Nanobody design against a DUF6795 domain-containing protein

Target, a DUF6795 domain-containing protein from Pseudomonadota: MGAFDRLVLFSEVRGTVLKHGAPVAGAELIQKVVWSDNENEIAPQRAVTDEKGAFRFQPITRAAWFLRLIPAQPIMLQKIVIRYEGVEYTAWRHSKNSYDADTELDGRPIRLVCELTSQPDYDGKHYGICRAEVD

Starting nanobody binder, numbered sequentially along the chain: QVQLVESGGGLVQAEGSLRLSCLVSGDVSGFAYMGWYRQAPGKQREFVARITYFDKKKYADSVRGRFTISKDNSKKTLYLQMGSLQPEDTAVYYCRLLDWDDYWGQGTQVTVSS

The two are predicted to dock like this:
């Protein structure tokens, strides 16, 4: 990605929330990113699962108009939580070190399956109850 | 569990100096944004200073030139050196760590007498 492209702080995320393998409608998801050398806070994004348990977050991006204001080594601390029936689950925790899209999963789109009965663990470089789908 | 413990506050006369410390413990990424905020009685909490992972510093206009933020990664400690203190600097000072979550300390009181 060149200087005229947008900086991707958090790539697009699509996923499904399940409980005992069944879709969970009405679960709230909260997405955050901390851009470590940027002084401005980034507002959390929210989504709610549909009747198929599906959710989506659009990419979080910023324009690269002033290169001097862009950190030389990007660090974006990414987190998604799921809230359902008074319980909070860590869905995704990851440190993105590139401004390019889809580098969290080494070029693959972020497509998650989040089983609420799972214990959180690492799936490669990301942590939480969600596993990345393989194409 | 992440904890932030502020220290170094107290009573000081105008034009005096204080050094605040914030000790960070627990499981953090190591790439955190860290800062100091303050809240005077009856006012909203306001930004004072922050330091990024790459040691880039920013200050509120009201403290620029008088306060210096710094950190010591080996000690997991954030500092605020406060000089030329004025009664308007009287507030509870809070340490903030913005990591995967947003953490705040309990605060330390700074009182500047005229």
């Amino acid at each position: 990605m060149g200087a005229f492209d947008r900086l991707v702080l958090f790539s697009e995320v699509r996923g499904t929330v399940l409980k005992h393998g069944a879709p969970v409608a009405g679960a709230e998801l909260i997405q955050k990113v901390v851009w470590s050398d940027n002084e401005n806070e980034i507002a959390p994004q929210r989504a709610v699962t549909d009747e198929k348990g599906a959710f989506r977050f659009q990419p979080i991006t910023r324009a690269a108009w002033f290169l001097r204001l862009i950190p030389a080594q990007p660090i974006m601390l990414q987190k998604i939580v799921i809230r359902y029936e008074g319980v909070e689950y860590t869905a995704w925790r990851h440190s993105k070190n590139s401004y390019d899209a889809d580098t969290e999963l080494d070029g693959r789109p972020i497509r998650l399956v989040c089983e609420l009965t799972s214990q959180p663990d690492y799936d490669g470089k990301h942590y939480g109850i969600c596993r990345a789908e393989v194409d | 569990q992440v904890q932030l413990v502020e220290s170094g506050g107290g009573l000081v006369q105008a034009e005096g100096s204080l050094r605040l410390s914030c000790l960070v413990s627990g499981d953090v990424s190591g790439f955190a944004y860290m800062g100091w905020y303050r809240q005077a009685p009856g006012k909203q909490r306001e930004f004072v200073a922050r330091i990024t992972y790459f040691d880039k510093k920013k200050y509120a206009d009201s403290v620029r030139g008088r306060f210096t933020i710094s950190k010591d990664n080996s000690k997991k400690t954030l500092y605020l050196q406060m000089g030329s203190l004025q009664p308007e600097d009287t507030a509870v000072y809070y340490c903030r760590l913005l990591d995967w979550d947003d953490y705040w300390g309990q605060g330390t009181q700074v009182t500047v007498s005229s």

All structures here are predicted, and the binding outcomes are computed from them rather than measured.

Variant 1. The G30V variant should bind more tightly than the starting design. The CDR1 glycine has no steady contact, whereas valine packs on target I75, plausibly adding hydrophobic burial. Binder W100 also gains target Q78 and S95, while binder S29 leaves target L77 and binder T52 leaves target D37. This becomes the working design.

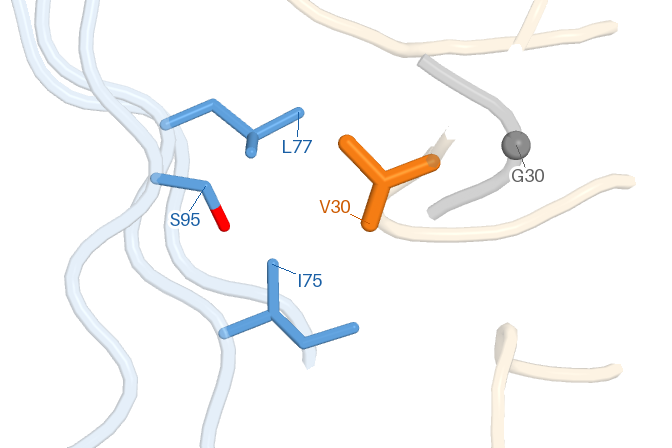
G30V near target I75, L77 and S95, with the old side chain gray, the new one orange and target residues blue. In every panel, a dashed line is a polar contact in that particular model; the text counts only contacts that most of the models share.

Variant 2. With W100E, binding is predicted to be looser than in the working design. The CDR3 tryptophan lies against target L77, Q78, K79, R93, H94 and S95, with hydrogen bonds to the backbone. Glutamate instead forms salt bridges with target K32 and K79 in a different pose. Charge pairing apparently cannot replace the broad ring contact, and W100 stays.

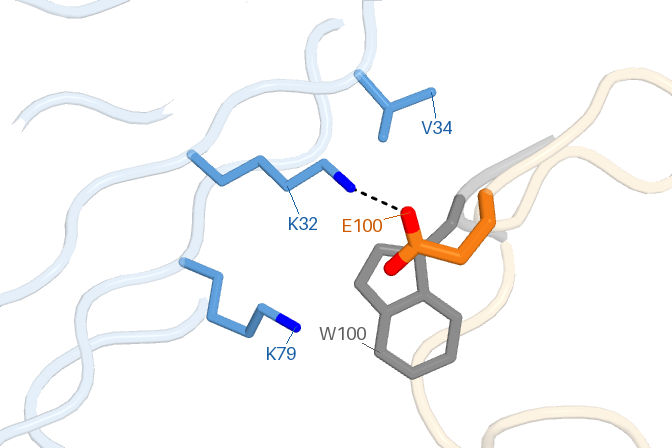
W100E with target K32, V34 and K79, the old binder laid onto the new pose.

Variant 3. Swapped into the working design, D99S+W100R sharply impairs predicted binding. No reliable pose emerges, so there are no new contacts to read. In CDR3, D99 only grazes the target, while arginine at 100 would replace the ring with a positive charge near target K79 and R93. That makes W100R the likelier cause. Neither mutation is kept.

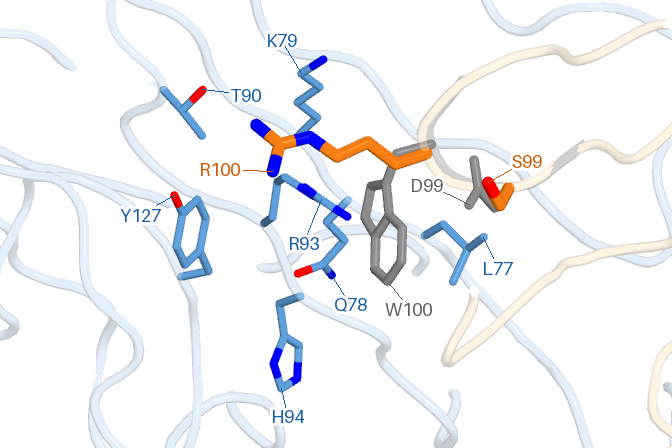
D99S+W100R laid onto the earlier pose, with target L77, Q78, K79, R93 and H94.

Variant 4. In the models, A32Q+F54Y appears to compromise binding. CDR1 alanine rests on target S36; glutamine reaches further and hydrogen-bonds to the backbone of target V34 and I75. In CDR2, tyrosine trades phenylalanine's packing on target Q73 and I75 for S36, P71 and a backbone bond to Q73. Binder V30 also loses target I75, so the new polar contacts may cost hydrophobic ones. The pair is dropped.

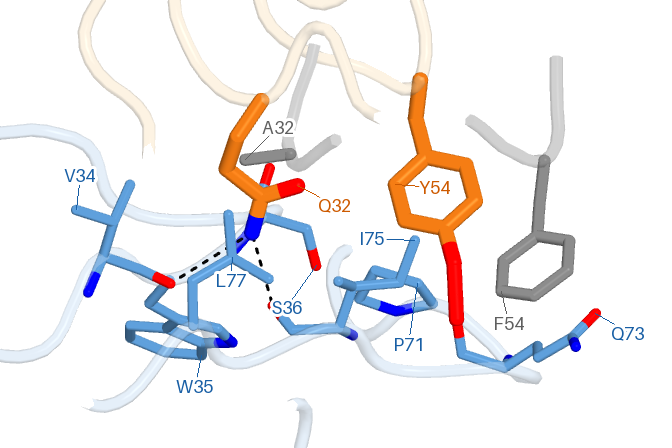
A32Q+F54Y with target V34, S36, P71, Q73, I75 and L77.

Variant 5. Following D99S, the target is expected to be bound about as well as by the working design. Aspartate and serine both just brush target V34 and L77, and binder V30 adds a contact with L77. This neutral result points to W100R as the main problem in variant 3. D99 stays.

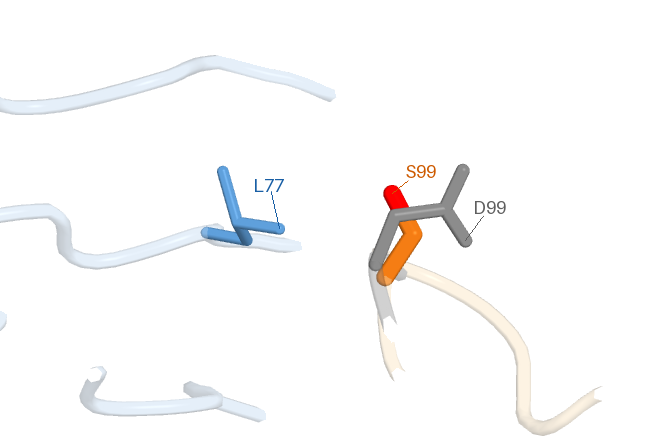
D99S beside target L77.

Variant 6. The A32K+Y53V+L98F variant should bind far less tightly than the working design. The original residues, one from each CDR, pack on target S36, I75 and V34 respectively, and the variant has no dependable pose. A long, charged lysine may not fit where alanine sits, but the three effects cannot be separated. None is carried forward.

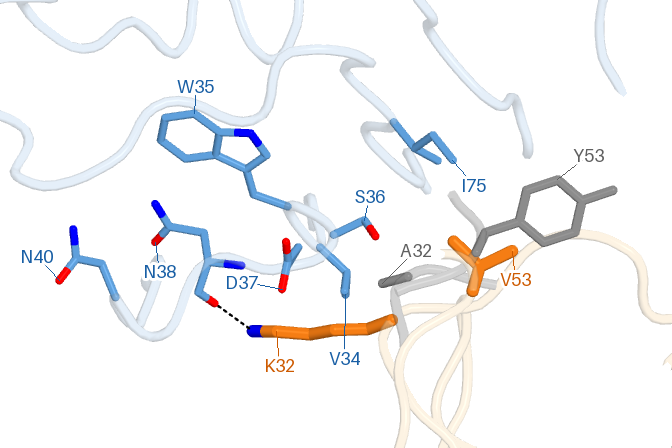
A32K and Y53V with target V34, S36, D37 and I75.

Variant 7. L98R gives a binder predicted to be tighter than the working design. Leucine in CDR3 packs on target V34; arginine keeps that contact and adds a salt bridge to target E41. Its hydrocarbon stem probably does the leucine's job while its charged tip reaches the acid. Binder Y33 also gains packing on target E39. L98R joins the working design.

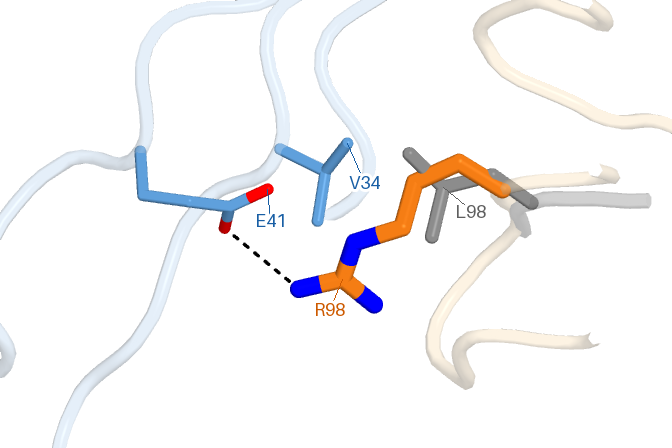
L98R with target V34 and E41.

Variant 8. Introducing T52Q weakens modelled binding. The CDR2 threonine packs on target S36, whereas glutamine hydrogen-bonds to its backbone and the pose shifts. Binder F31 gains target I75 and L77, but binder A32, Y33 and W100 lose target S36, E39 and H94 respectively. The longer side chain seems to disturb a close fit, and T52 is retained.

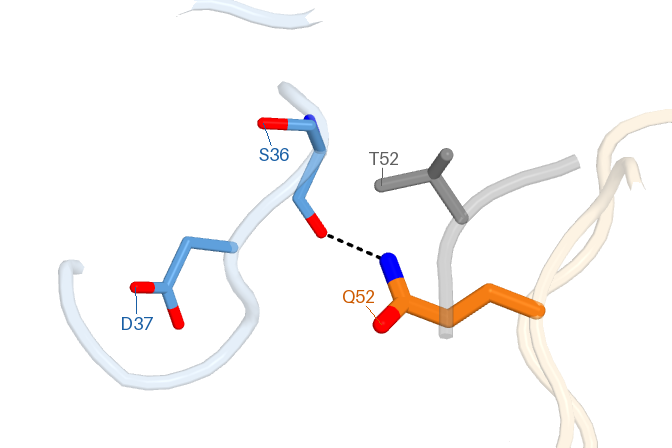
T52Q with target S36 and D37.

Variant 9. Y33R appears to compromise predicted binding severely. The CDR1 tyrosine packs on target E39. Arginine might seem a natural partner for that acid, but it bonds to the backbone of target N38 instead. The pose shifts, separating binder A32 from target S36 and binder R98 from target V34, which suggests that arginine fits poorly here. It is not kept.

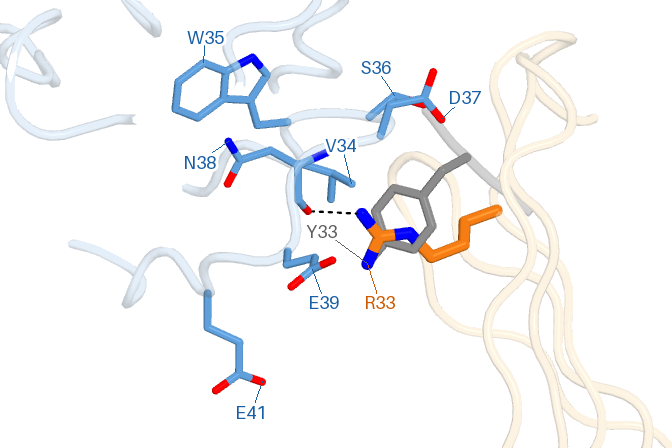
Y33R with target V34, S36, N38, E39 and E41.

Variant 10. After T52M+K56L, the target is expected to be bound less well. In CDR2, methionine packs on target D37 instead of S36, and leucine loses the lysine's faint contact with D37. Binder A32 again leaves target S36, and binder R50 loses its salt bridge to target E39. The resemblance to variant 8 suggests position 52, though neither mutation is isolated. Both are discarded.

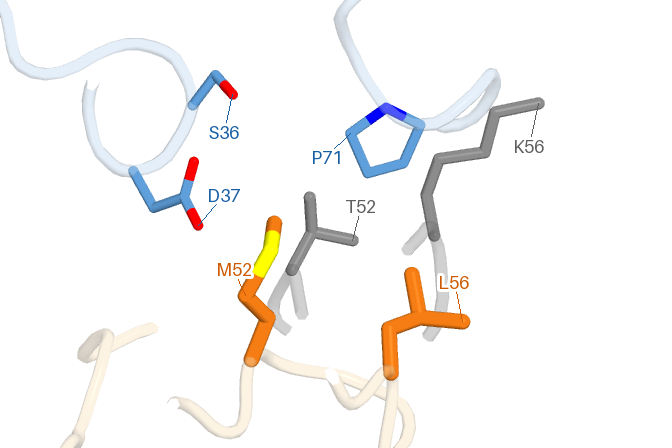
T52M+K56L with target S36, D37 and P71.

Variant 11. The R50T variant should bind about as well as the working design. The CDR2 arginine's salt bridge to target E39 becomes a hydrogen bond from threonine, and binder R98 comes close to the like-charged target K32. A neutral polar partner for E39 seems sufficient here. With no gain, R50 stays.

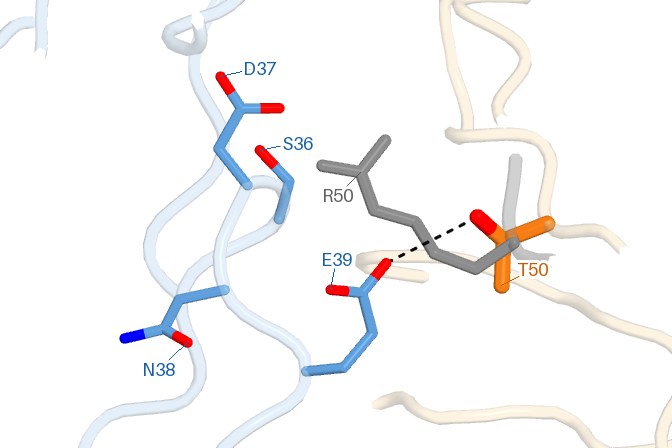
R50T with target S36, D37, N38 and E39.

Variant 12. For Y33H+K58H+W100Y, the prediction is much looser binding. Binder H33 leaves target E39 for V34, W35 and S36, and H58 in CDR2 hydrogen-bonds to E39 where lysine forms a salt bridge. Binder Y100 keeps much of the tryptophan's patch but loses target K79 and the Q78 backbone bond. The pose shifts, and binder R50 loses its E39 salt bridge. The losses may add up, and none of these mutations is kept.

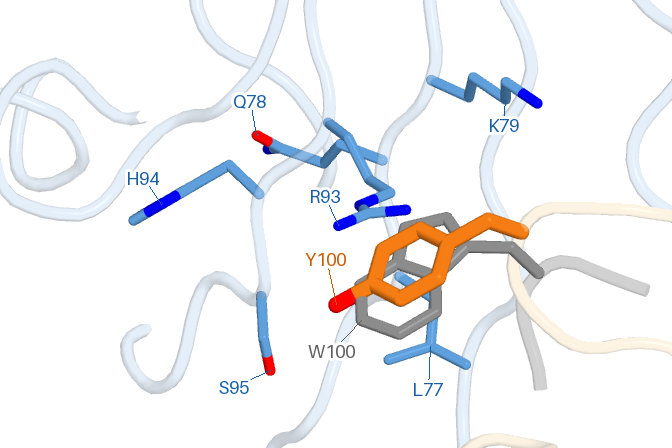
W100Y with target L77, Q78, K79, R93 and H94.

Variant 13. Placed in the working design, A32V+Y33R greatly impairs computed binding. The original CDR1 pair packs on target S36, L77 and E39, and the variant yields no trustworthy pose. Y33R is already damaging alone, so this says little about valine at 32. The working design is unchanged.

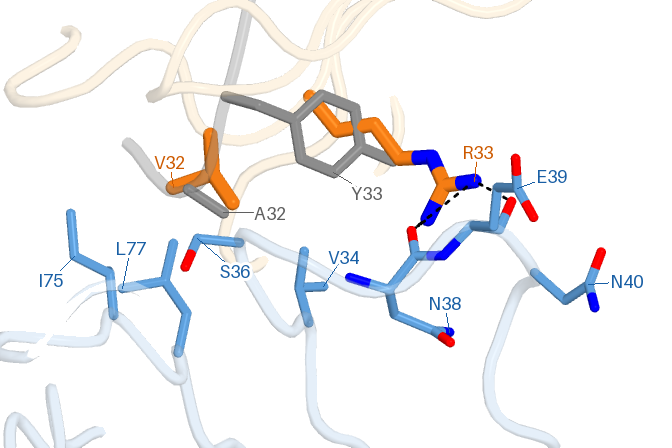
A32V+Y33R with target V34, S36, E39 and L77.

Variant 14. Y53W+K58A appears to boost binding in the models. By now the CDR2 tyrosine has no steady contact, and the larger tryptophan reaches target I75. Alanine gives up the lysine's packing and salt bridge with target E39, while binder K56 gains target A72. The added hydrophobic contact is a plausible cause, though the mutations are not separated. Both enter the working design.

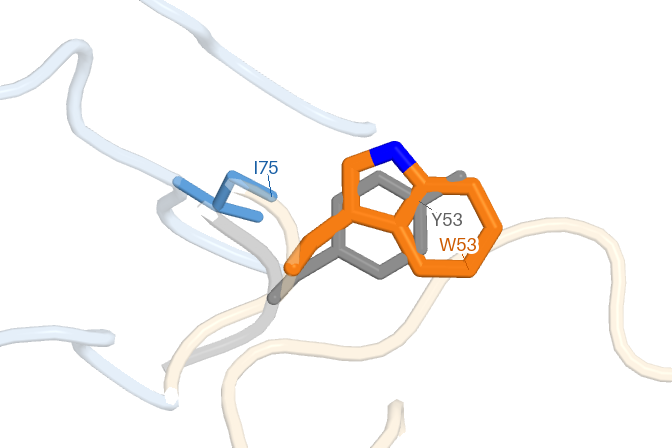
Y53W beside target I75.

Variant 15. Following Y33S+K56N+A58K, the target is predicted to be bound better than by the working design. Serine hydrogen-bonds to target E39, replacing tyrosine's packing on S36 and E39. Asparagine exchanges a salt bridge to target D37 and packing on A72 for a backbone bond to Q73. The restored binder K58 makes no steady contact.

Binder R50 now pairs with target D37 and binder R96 with target E39, although binder R98 loses target E41 and binder W100 loses target H94. The small serine may leave room for the acidic loop to meet these arginines, but no single mutation can be credited. All three are carried forward.

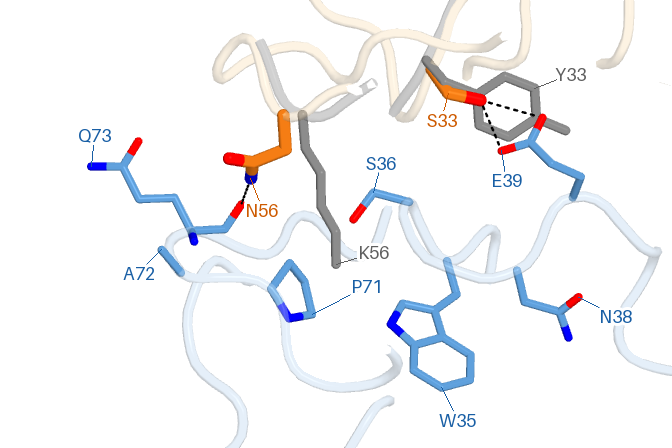
Y33S and K56N with target S36, E39, A72 and Q73.

Variant 16. The T52I variant should bind far less tightly than the working design. Isoleucine loses threonine's packing on target S36 and only skims D37. The pose shifts: binder A32 leaves target S36 and L77, and binder S33 loses its bond to target E39. Like glutamine and methionine, isoleucine is larger than threonine, suggesting that space is limited. T52 stays.

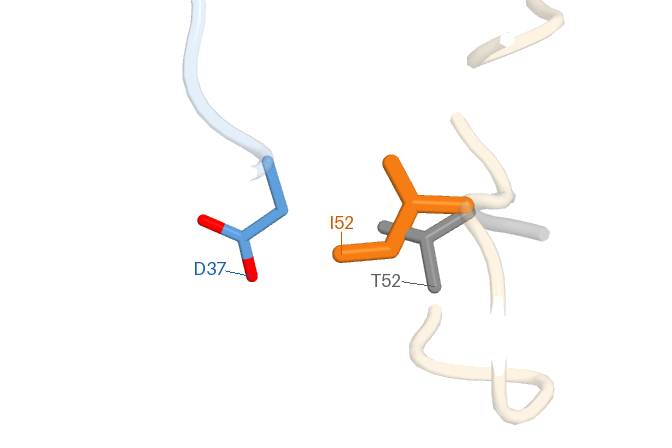
T52I near target D37, the old binder laid onto the new pose.

Variant 17. F54Y leaves predicted binding on par with the working design. Both rings pack on target Q73, P74 and I75, and tyrosine turns the contact with target N97 into a hydrogen bond without evident benefit. This hints that A32Q is the costly mutation in variant 4, though the background differs. F54 is retained.

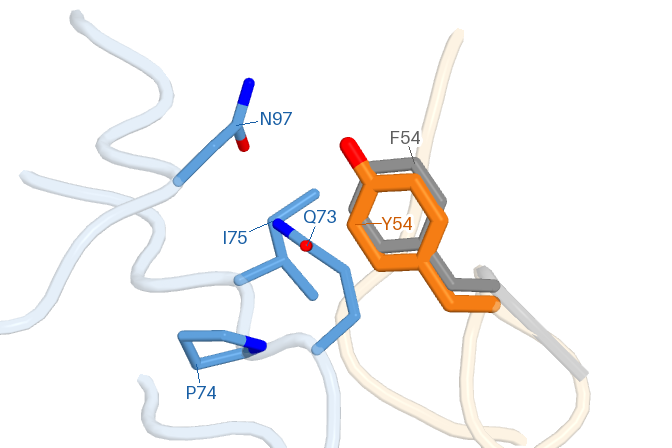
F54Y with target Q73, P74, I75 and N97.

Variant 18. Swapped into the working design, W53V impairs modelled binding. Valine still touches target I75, but binder S33, T52 and F54 lose target E39, S36 and P74 respectively. A new salt bridge from binder D101 to target K79 does not compensate. The large ring may help seat its neighbours, and W53 is kept.

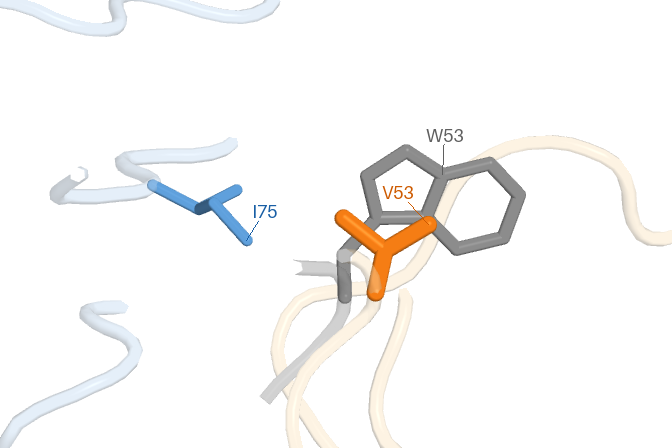
W53V beside target I75.

The best design overall is variant 15, which carries G30V+Y33S+Y53W+K56N+L98R relative to the start. It has a confidently modelled interface and is predicted to bind far better than the starting nanobody.

Final sequence: QVQLVESGGGLVQAEGSLRLSCLVSGDVSVFASMGWYRQAPGKQREFVARITWFDNKKYADSVRGRFTISKDNSKKTLYLQMGSLQPEDTAVYYCRLRDWDDYWGQGTQVTVSS

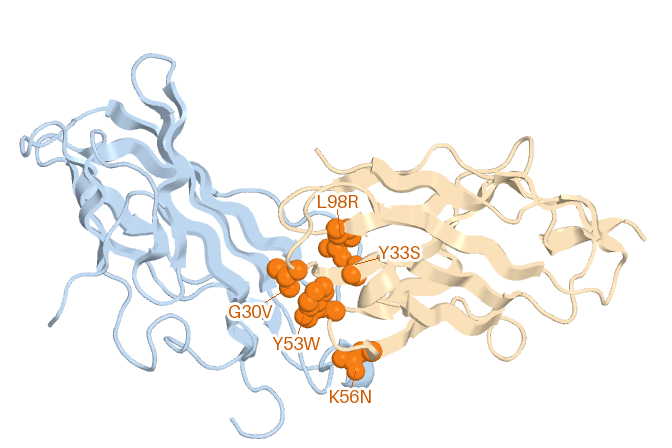
The final complex, with the target pale blue, the binder pale orange and side chains that differ from the start as orange spheres.

Against this target, the predictions favor large aromatic side chains on two surfaces. Binder W100 covers the strand residues L77, Q78, K79 and R93, while binder W53 and F54 cover the loop around I75, with tyrosine also tolerated at 54. Valine at binder position 30 helps when introduced, although it has no steady contact in the final model.

The target's acidic loop is best met by positive and polar groups. In the final model, binder R50, R96 and R98 form salt bridges with target E39, and R50 also pairs with D37. Binder S33 and framework Y37 hydrogen-bond to E39. Binder R98 additionally packs on target V34, so a long stem with a charged tip suits that position. Binder positions 58 and 99 seem to contribute little.

Next to target S36, the predictions favor the small binder residues A32 and T52. Every variant that enlarges either fares worse, though position 32 is only changed alongside others. They also argue against arginine at binder position 33, a charged residue at 100 and shrinking the ring at 53. New contacts from binder F31 to target I75 and L77 are a warning when A32 leaves target S36, since that exchange repeatedly accompanies weaker predicted binding.